Scientist: How can a minibinder cover oily side chains while also satisfying the polar backbone beside them? That is the problem at this site on a DUF1659 domain-containing protein from Lactiplantibacillus.

The target sequence is MKKTWLKATLAVLMTTDTDVKRKQSFNAITQDATDEQLAAFGKVLEALTGNDFVSANITNAYQYTSTPAA

The starting binder is DDDDDDEDIEKLFRMIKKKIKKLYKKLKKNGDVSEEILIQIIANIILEALQKYPNPEKVIEKASELGDYILDLGN

Computed backbone of the complex, before any changes:
Amino acid sequence: MKKTWLKATLAVLMTTDTDVKRKQSFNAITQDATDEQLAAFGKVLEALTGNDFVSANITNAYQYTSTPAA
Amino acid sequence: DDDDDDEDIEKLFRMIKKKIKKLYKKLKKNGDVSEEILIQIIANIILEALQKYPNPEKVIEKASELGDYILDLGN
Repeated sequence: MKKTWLKATLAVLMTTDTDVKRKQSFNAITQDATDEQLAAFGKVLEALTGNDFVSANITNAYQYTSTPAA
Repeated sequence: DDDDDDEDIEKLFRMIKKKIKKLYKKLKKNGDVSEEILIQIIANIILEALQKYPNPEKVIEKASELGDYILDLGN
């Protein structure tokens, strides 16, 4: 069995100054992303949008394939 | 040796600014000016950069400047 990482999806939750919730998803993230990198990205999003960062969820997808017979 | 990373980050943000100008022109031409689409594209580029460079403070600073630039475009 060969395990292959396919992708990660970062789902960010933000709020506006009127407490409206905004969700955004990002694909340019790897399985190796650190808490520090995610925190920094939260600050980037606040700077770009003017909204408040609330949380981020990471989902990783893997593919399992048969190992070629020798 | 944060100085080398700072130069790379500045080059990256110059490239991002060029991409914003091109995308803004296309969205204006099509009558579809959405800051959300611009921010989505830009944020993905910056997210990739944050995983390559160890200096998050410089990236955050440049992102704040870029956010102000985007607001001026949407004026």

Colleague: The structures are modeled, so every effect on binding is a prediction, not a measurement. The binder's second and third helices meet a hydrophobic patch including target F26, F41, V44 and L48, while binder Q40, N44 and Q51 hydrogen-bond to an adjoining strand and loop. Each binder variant is compared with the reference, the best design so far.

Scientist: What does Q51N+L66M do? Q51 hydrogen-bonds to target A28 and T30 and touches I29, while L66 meets target L48.

Colleague: The predicted effect is negative. M66 still meets target L48, but N51 keeps only the bond to target A28's backbone. The shorter amide probably cannot span the loop, though either mutation could contribute.

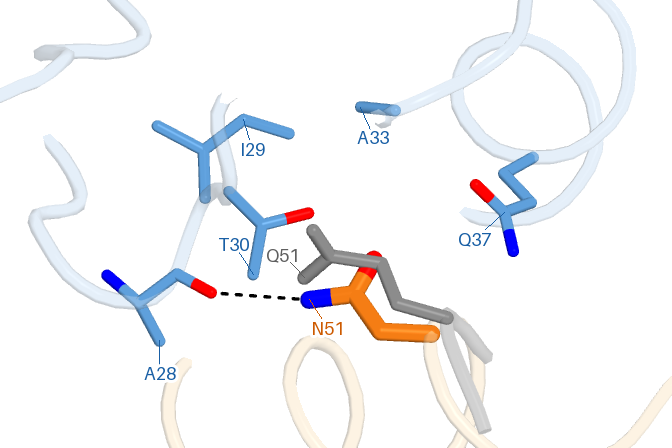
Q51N is shown with the old side chain in gray, the new in orange, and target residues including A28, I29 and T30 in blue. The close-ups each come from a single predicted structure, whose polar contacts are dashed; only those that persist from model to model count as bonds in the text.

Scientist: And V59I+S64K+G74F, in the third helix? V59 grazes target V44, S64 grazes target A47, and G74 has no steady partner.

Colleague: A predicted gain makes this the reference. K64 now rests against target A47, while I59 and F74 add no contacts. Lysine's long hydrocarbon stem may extend the packing, but its contribution is not isolated.

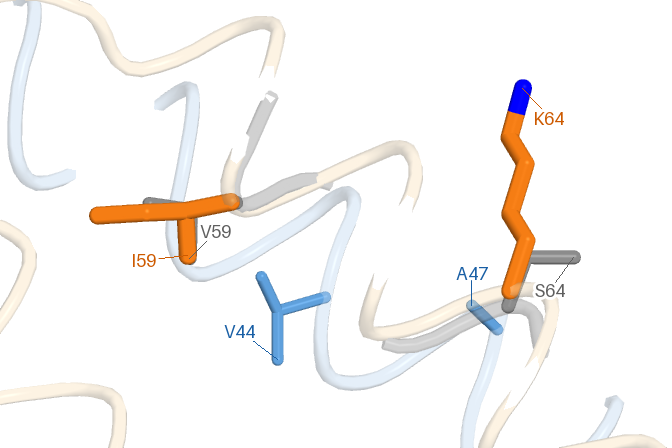
S64K and V59I appear with target V44 and A47.

Scientist: What about I42W+A43Y+N44I, in the second helix? I42 touches target L48, A43 faces target F26 and F41, and N44 lies against target F26 and A28, bonding to the latter's backbone.

Colleague: The predicted loss is large, and the binder cannot be placed reliably. The aromatic rings may overcrowd the interface, and isoleucine's side chain cannot hydrogen-bond.

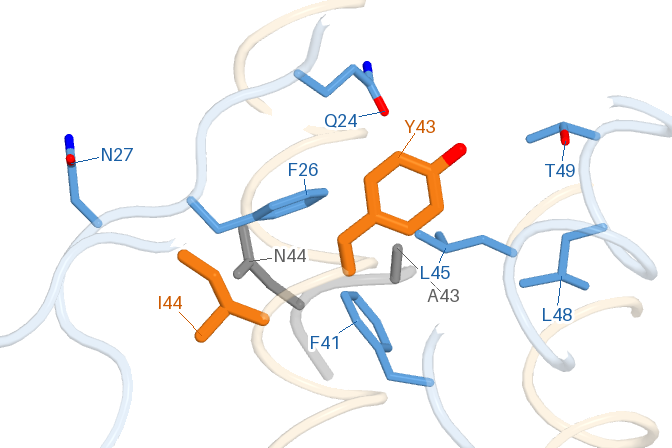
A43Y and N44I appear with target F26, N27, F41 and L48.

Scientist: How does N44Q+K58L fare? N44 holds that bond to target A28, and K58 has no lasting contact.

Colleague: It brings a predicted loss. Q44 bonds to the backbone of target N27 instead, binder L47 loses target A28, and L58 stays unengaged. The extra methylene plausibly shifts the amide out of register.

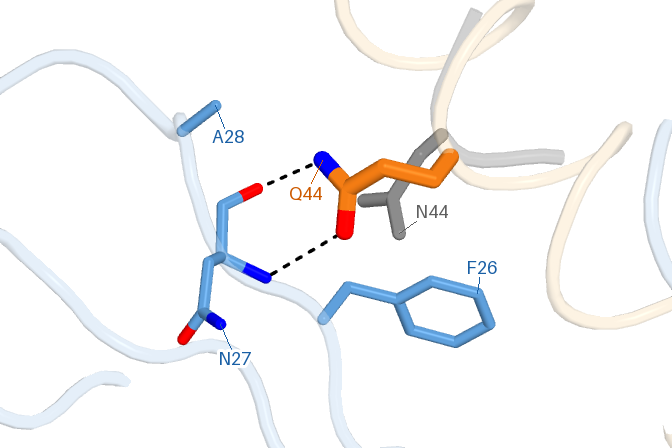
N44Q is drawn beside target F26, N27 and A28.

Scientist: What of N44S+P56K+A63Y? Besides N44's hold on the loop, P56 touches target A40 and A63 touches target V44.

Colleague: The predicted effect is strongly negative. S44 only skims target F26 and A28, although K56 forms a salt bridge with target E36 and Y63 retains target V44. Neighboring binder residues lose contacts with target K43, L48 and T49. Serine may be too short, or tyrosine may wedge the surfaces apart.

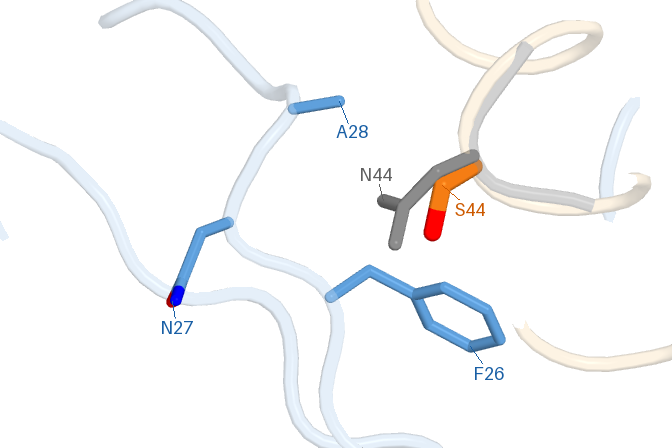
N44S is drawn beside target F26, N27 and A28.

Scientist: And A43I+L47M? A43 sits against target F26 and F41, and L47 against target A28, I29 and F41.

Colleague: That gives a large predicted loss. I43 adds target L45 and M47 adds target F26, but binder N44 loses its hydrogen bond and its contact with that ring. Added bulk seems to displace existing interactions.

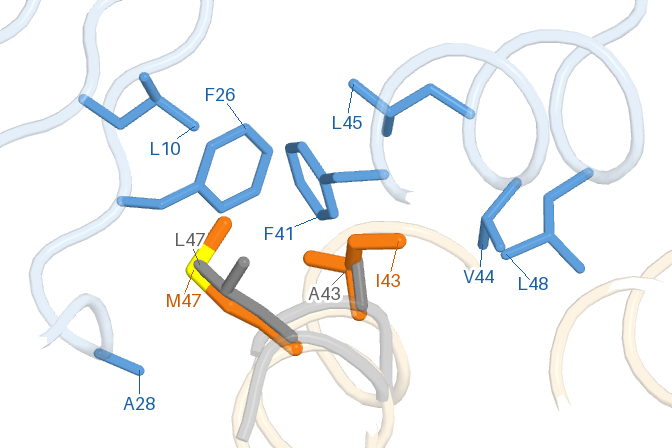
L47M and A43I appear with target F26, A28, F41 and L45.

Scientist: What happens with L50D+L66V? L50 covers target A40 and F41, and L66 touches target L48.

Colleague: The predicted effect is sharply negative. V66 keeps its partner, but D50 meets target Q37 instead, and binder N44 loses target A28. A carboxylate is costly to strip of water, so it probably makes a poor cover for this oily patch.

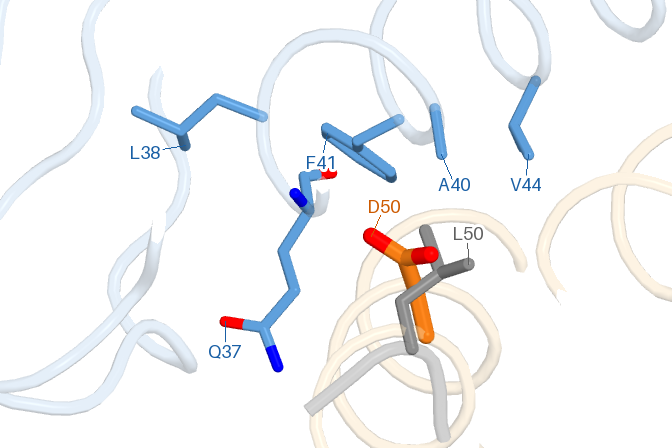
L50D is shown near target Q37, A40 and F41.

Scientist: How about A43W+Q51I? A43 faces target F26 and F41, while Q51 bonds to target A28 and T30.

Colleague: There is a large predicted loss, with no dependable bound arrangement to inspect. Tryptophan may not fit, and isoleucine lacks glutamine's bonding amide.

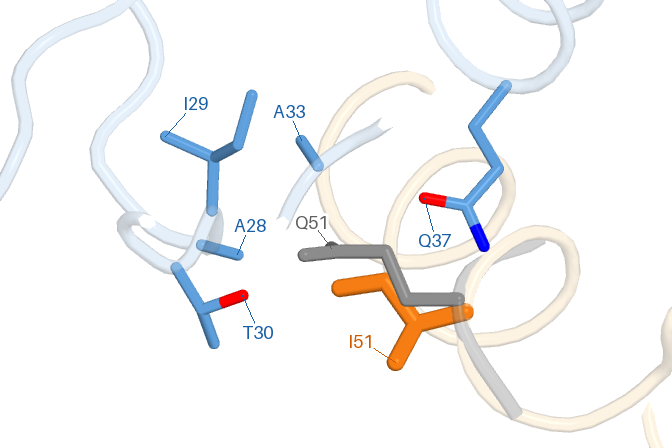
Q51I, overlaid on the earlier design's pose, appears with target A28, I29 and T30.

Scientist: And I39L+Q40M+Q51F? I39 touches target L48 and T49, Q40 meets target F26 and bonds to the backbone of target S25, and Q51 bonds to the loop.

Colleague: The predicted effect is strongly negative. L39 loses target T49. M40 lies against target Q24 and F26, and F51 against target I29, T30, A33 and Q37, but their hydrogen bonds vanish, as does binder N44's. Nonpolar packing apparently cannot replace pairing with that backbone.

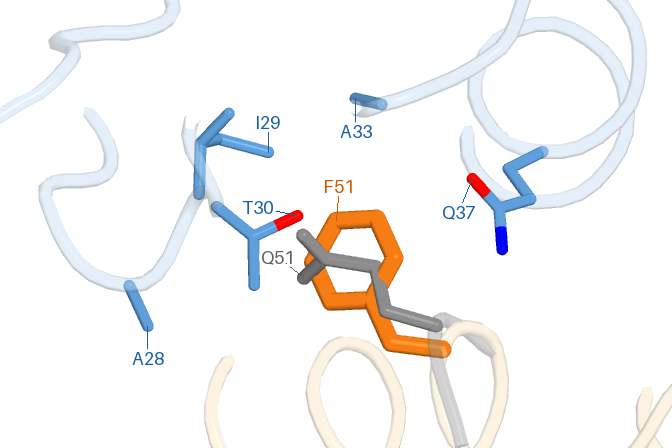
Q51F is shown with target I29, T30, A33 and Q37.

Scientist: What does A43L+I59F do? A43 contacts target F26 and F41, and I59 just brushes target V44.

Colleague: A large predicted loss follows. L43 also reaches target L45, but binder I39 and I42 lose their packing, and F59 finds no steady partner. Leucine may prop the helix away, consistent with the other enlargements at position 43.

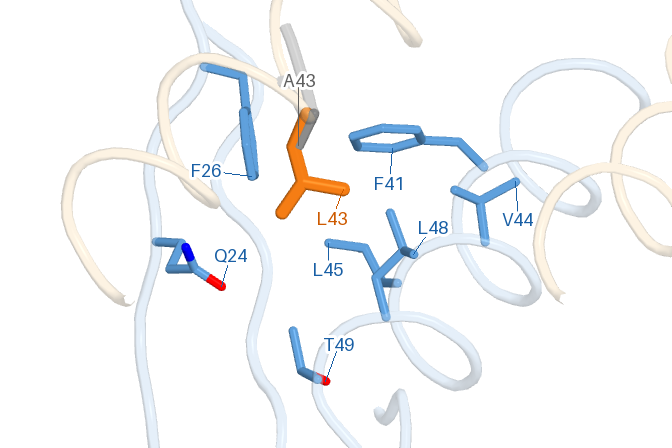
A43L appears among target F26, F41, L45 and L48.

Scientist: What about P56H+N75Q? P56 rests on target A40, and the terminal N75 has no regular contact.

Colleague: The predicted effect is positive, and both mutations join the reference. H56 keeps target A40 and adds Q37, while Q75 remains free. The polar ring may suit this partly polar edge, making it the likelier contributor, though neither is tested alone.

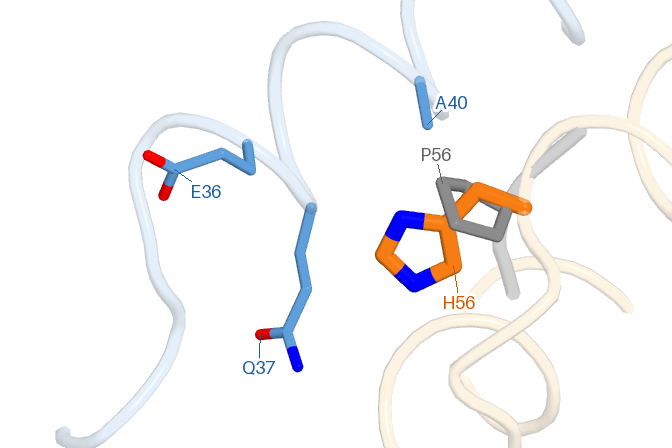
P56H is drawn with target E36, Q37 and A40.

Scientist: And D8E+R14K+N30K? None of these first-helix residues steadily touches the target.

Colleague: The predicted effect is neutral, so the reference stays. The replacements make no steady contact either, which probably explains it.

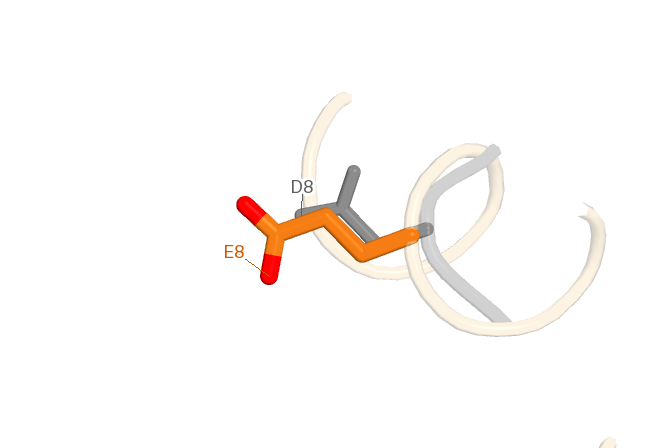
D8E is shown with no target residue near enough to draw.

Scientist: How does N44L+A63L+I70Y fare? N44 bonds to target A28, A63 meets target V44, and I70 grazes target L48.

Colleague: The predicted loss is large, and the binder's placement becomes uncertain. Removing the amide or crowding position 63 could be responsible, but there are no reliable contacts to tell.

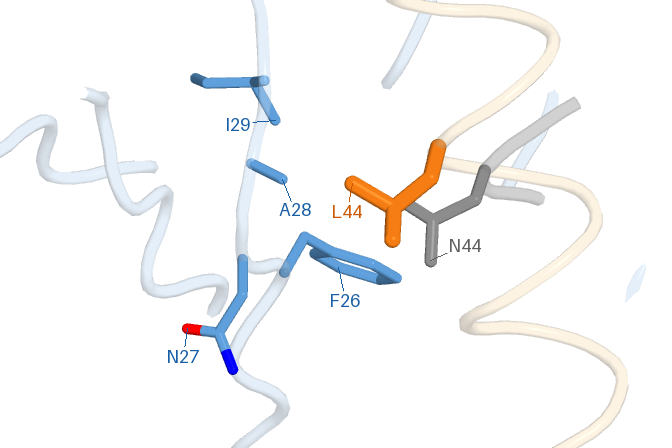
N44L appears beside target F26, N27, A28 and I29.

Scientist: What of I46V+Q51M? I46 touches target V44, and Q51 bonds to target A28 and T30.

Colleague: Here the predicted effect is negative. V46 retains its partner, and M51 touches target I29, T30 and Q37 without hydrogen bonds. Binder L50 gains a backbone bond to target Q37, but binder N44 loses its hold. Glutamine's polarity seems to matter as well as its length.

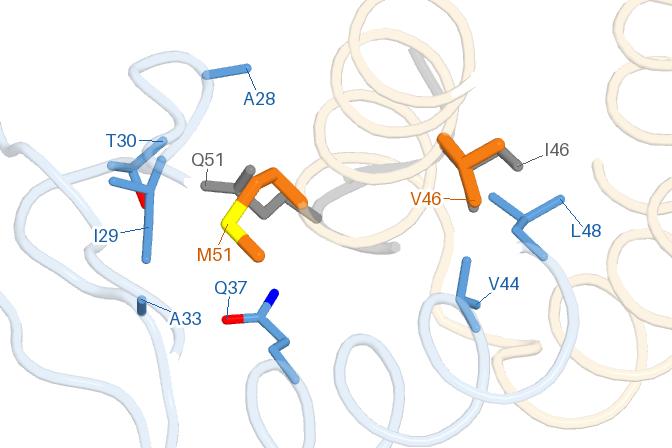
Q51M and I46V appear with target I29, T30, Q37 and V44.

Scientist: And E36R+G67A? In the reference, binder E36 only brushes target Q24, and G67 skims target A47 and L48.

Colleague: Essentially no change is predicted, and neither is kept. R36 has no steady partner. A67 meets target L48 and binder L47 gains target L10, but binder I39, K64 and L66 each lose packing. These shifts may cancel.

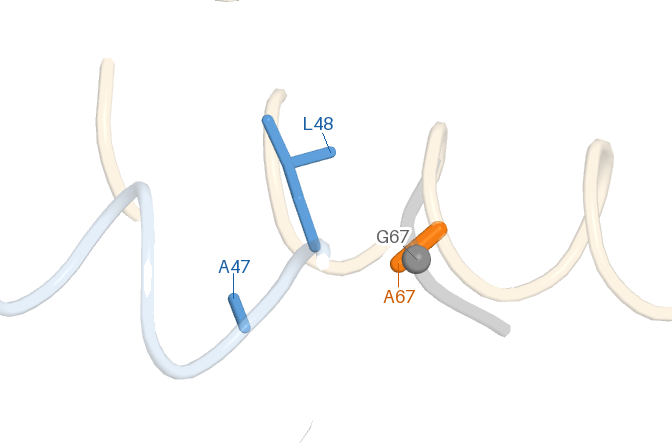
G67A is shown with target A47 and L48.

Scientist: What does N44L+L50S+G67I do? N44 bonds to target A28, L50 covers target A40 and F41, and G67 lies near target A47 and L48.

Colleague: The predicted effect is strongly negative, leaving no trustworthy model of the complex. A missing amide, reduced hydrophobic cover and crowding at position 67 are all possible causes.

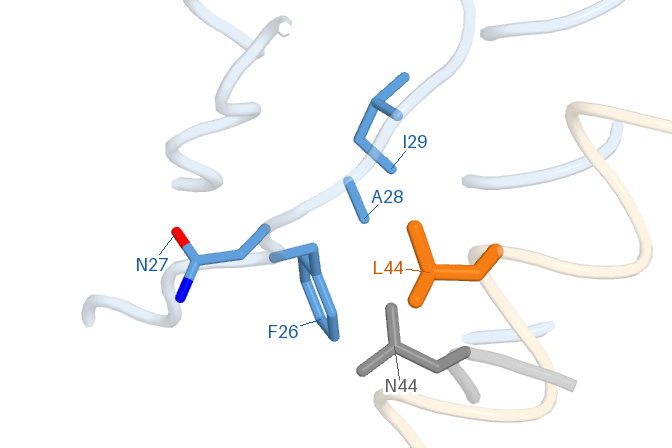
N44L is drawn with target F26, N27, A28 and I29.

Scientist: Which design is best overall?

Colleague: The one carrying P56H+V59I+S64K+G74F+N75Q, with a large predicted gain over the start and a confidently modeled interface.

Its sequence is DDDDDDEDIEKLFRMIKKKIKKLYKKLKKNGDVSEEILIQIIANIILEALQKYPNHEKIIEKAKELGDYILDLFQ

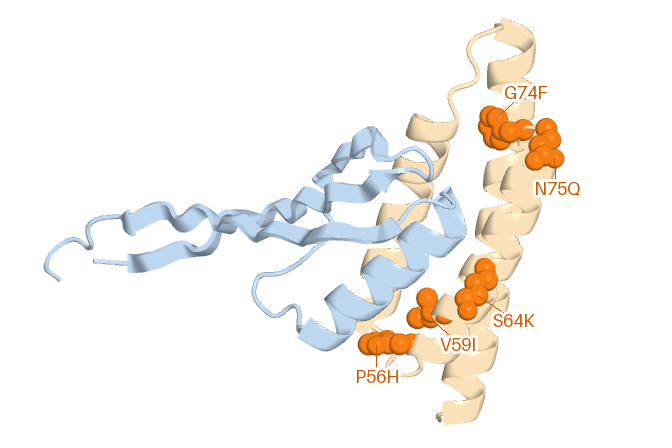
The whole final complex shows the target in pale blue, the binder in pale orange, and side chains that differ from the start as orange spheres.

Scientist: So what does this target want from a binder?

Colleague: The predictions favor a close-fitting hydrophobic face bordered by amides. Binder I39, I42, I46, L47, L50, I60 and L66 supply the nonpolar cover, with small alanines at 43 and 63. Binder Q40, N44 and Q51 pair with the target backbone at S25, A28 and T30, and length appears to count: asparagine at 44, glutamine at 51. At the edges, binder H56 and K64 may help by reaching target Q37 and A47.

Because the mutations come in groups, these preferences are inferences. Still, the predictions favor avoiding bulk at binder positions 43 and 63, small polar or acidic residues at 50, and nonpolar replacements for the amides, even where they add contacts.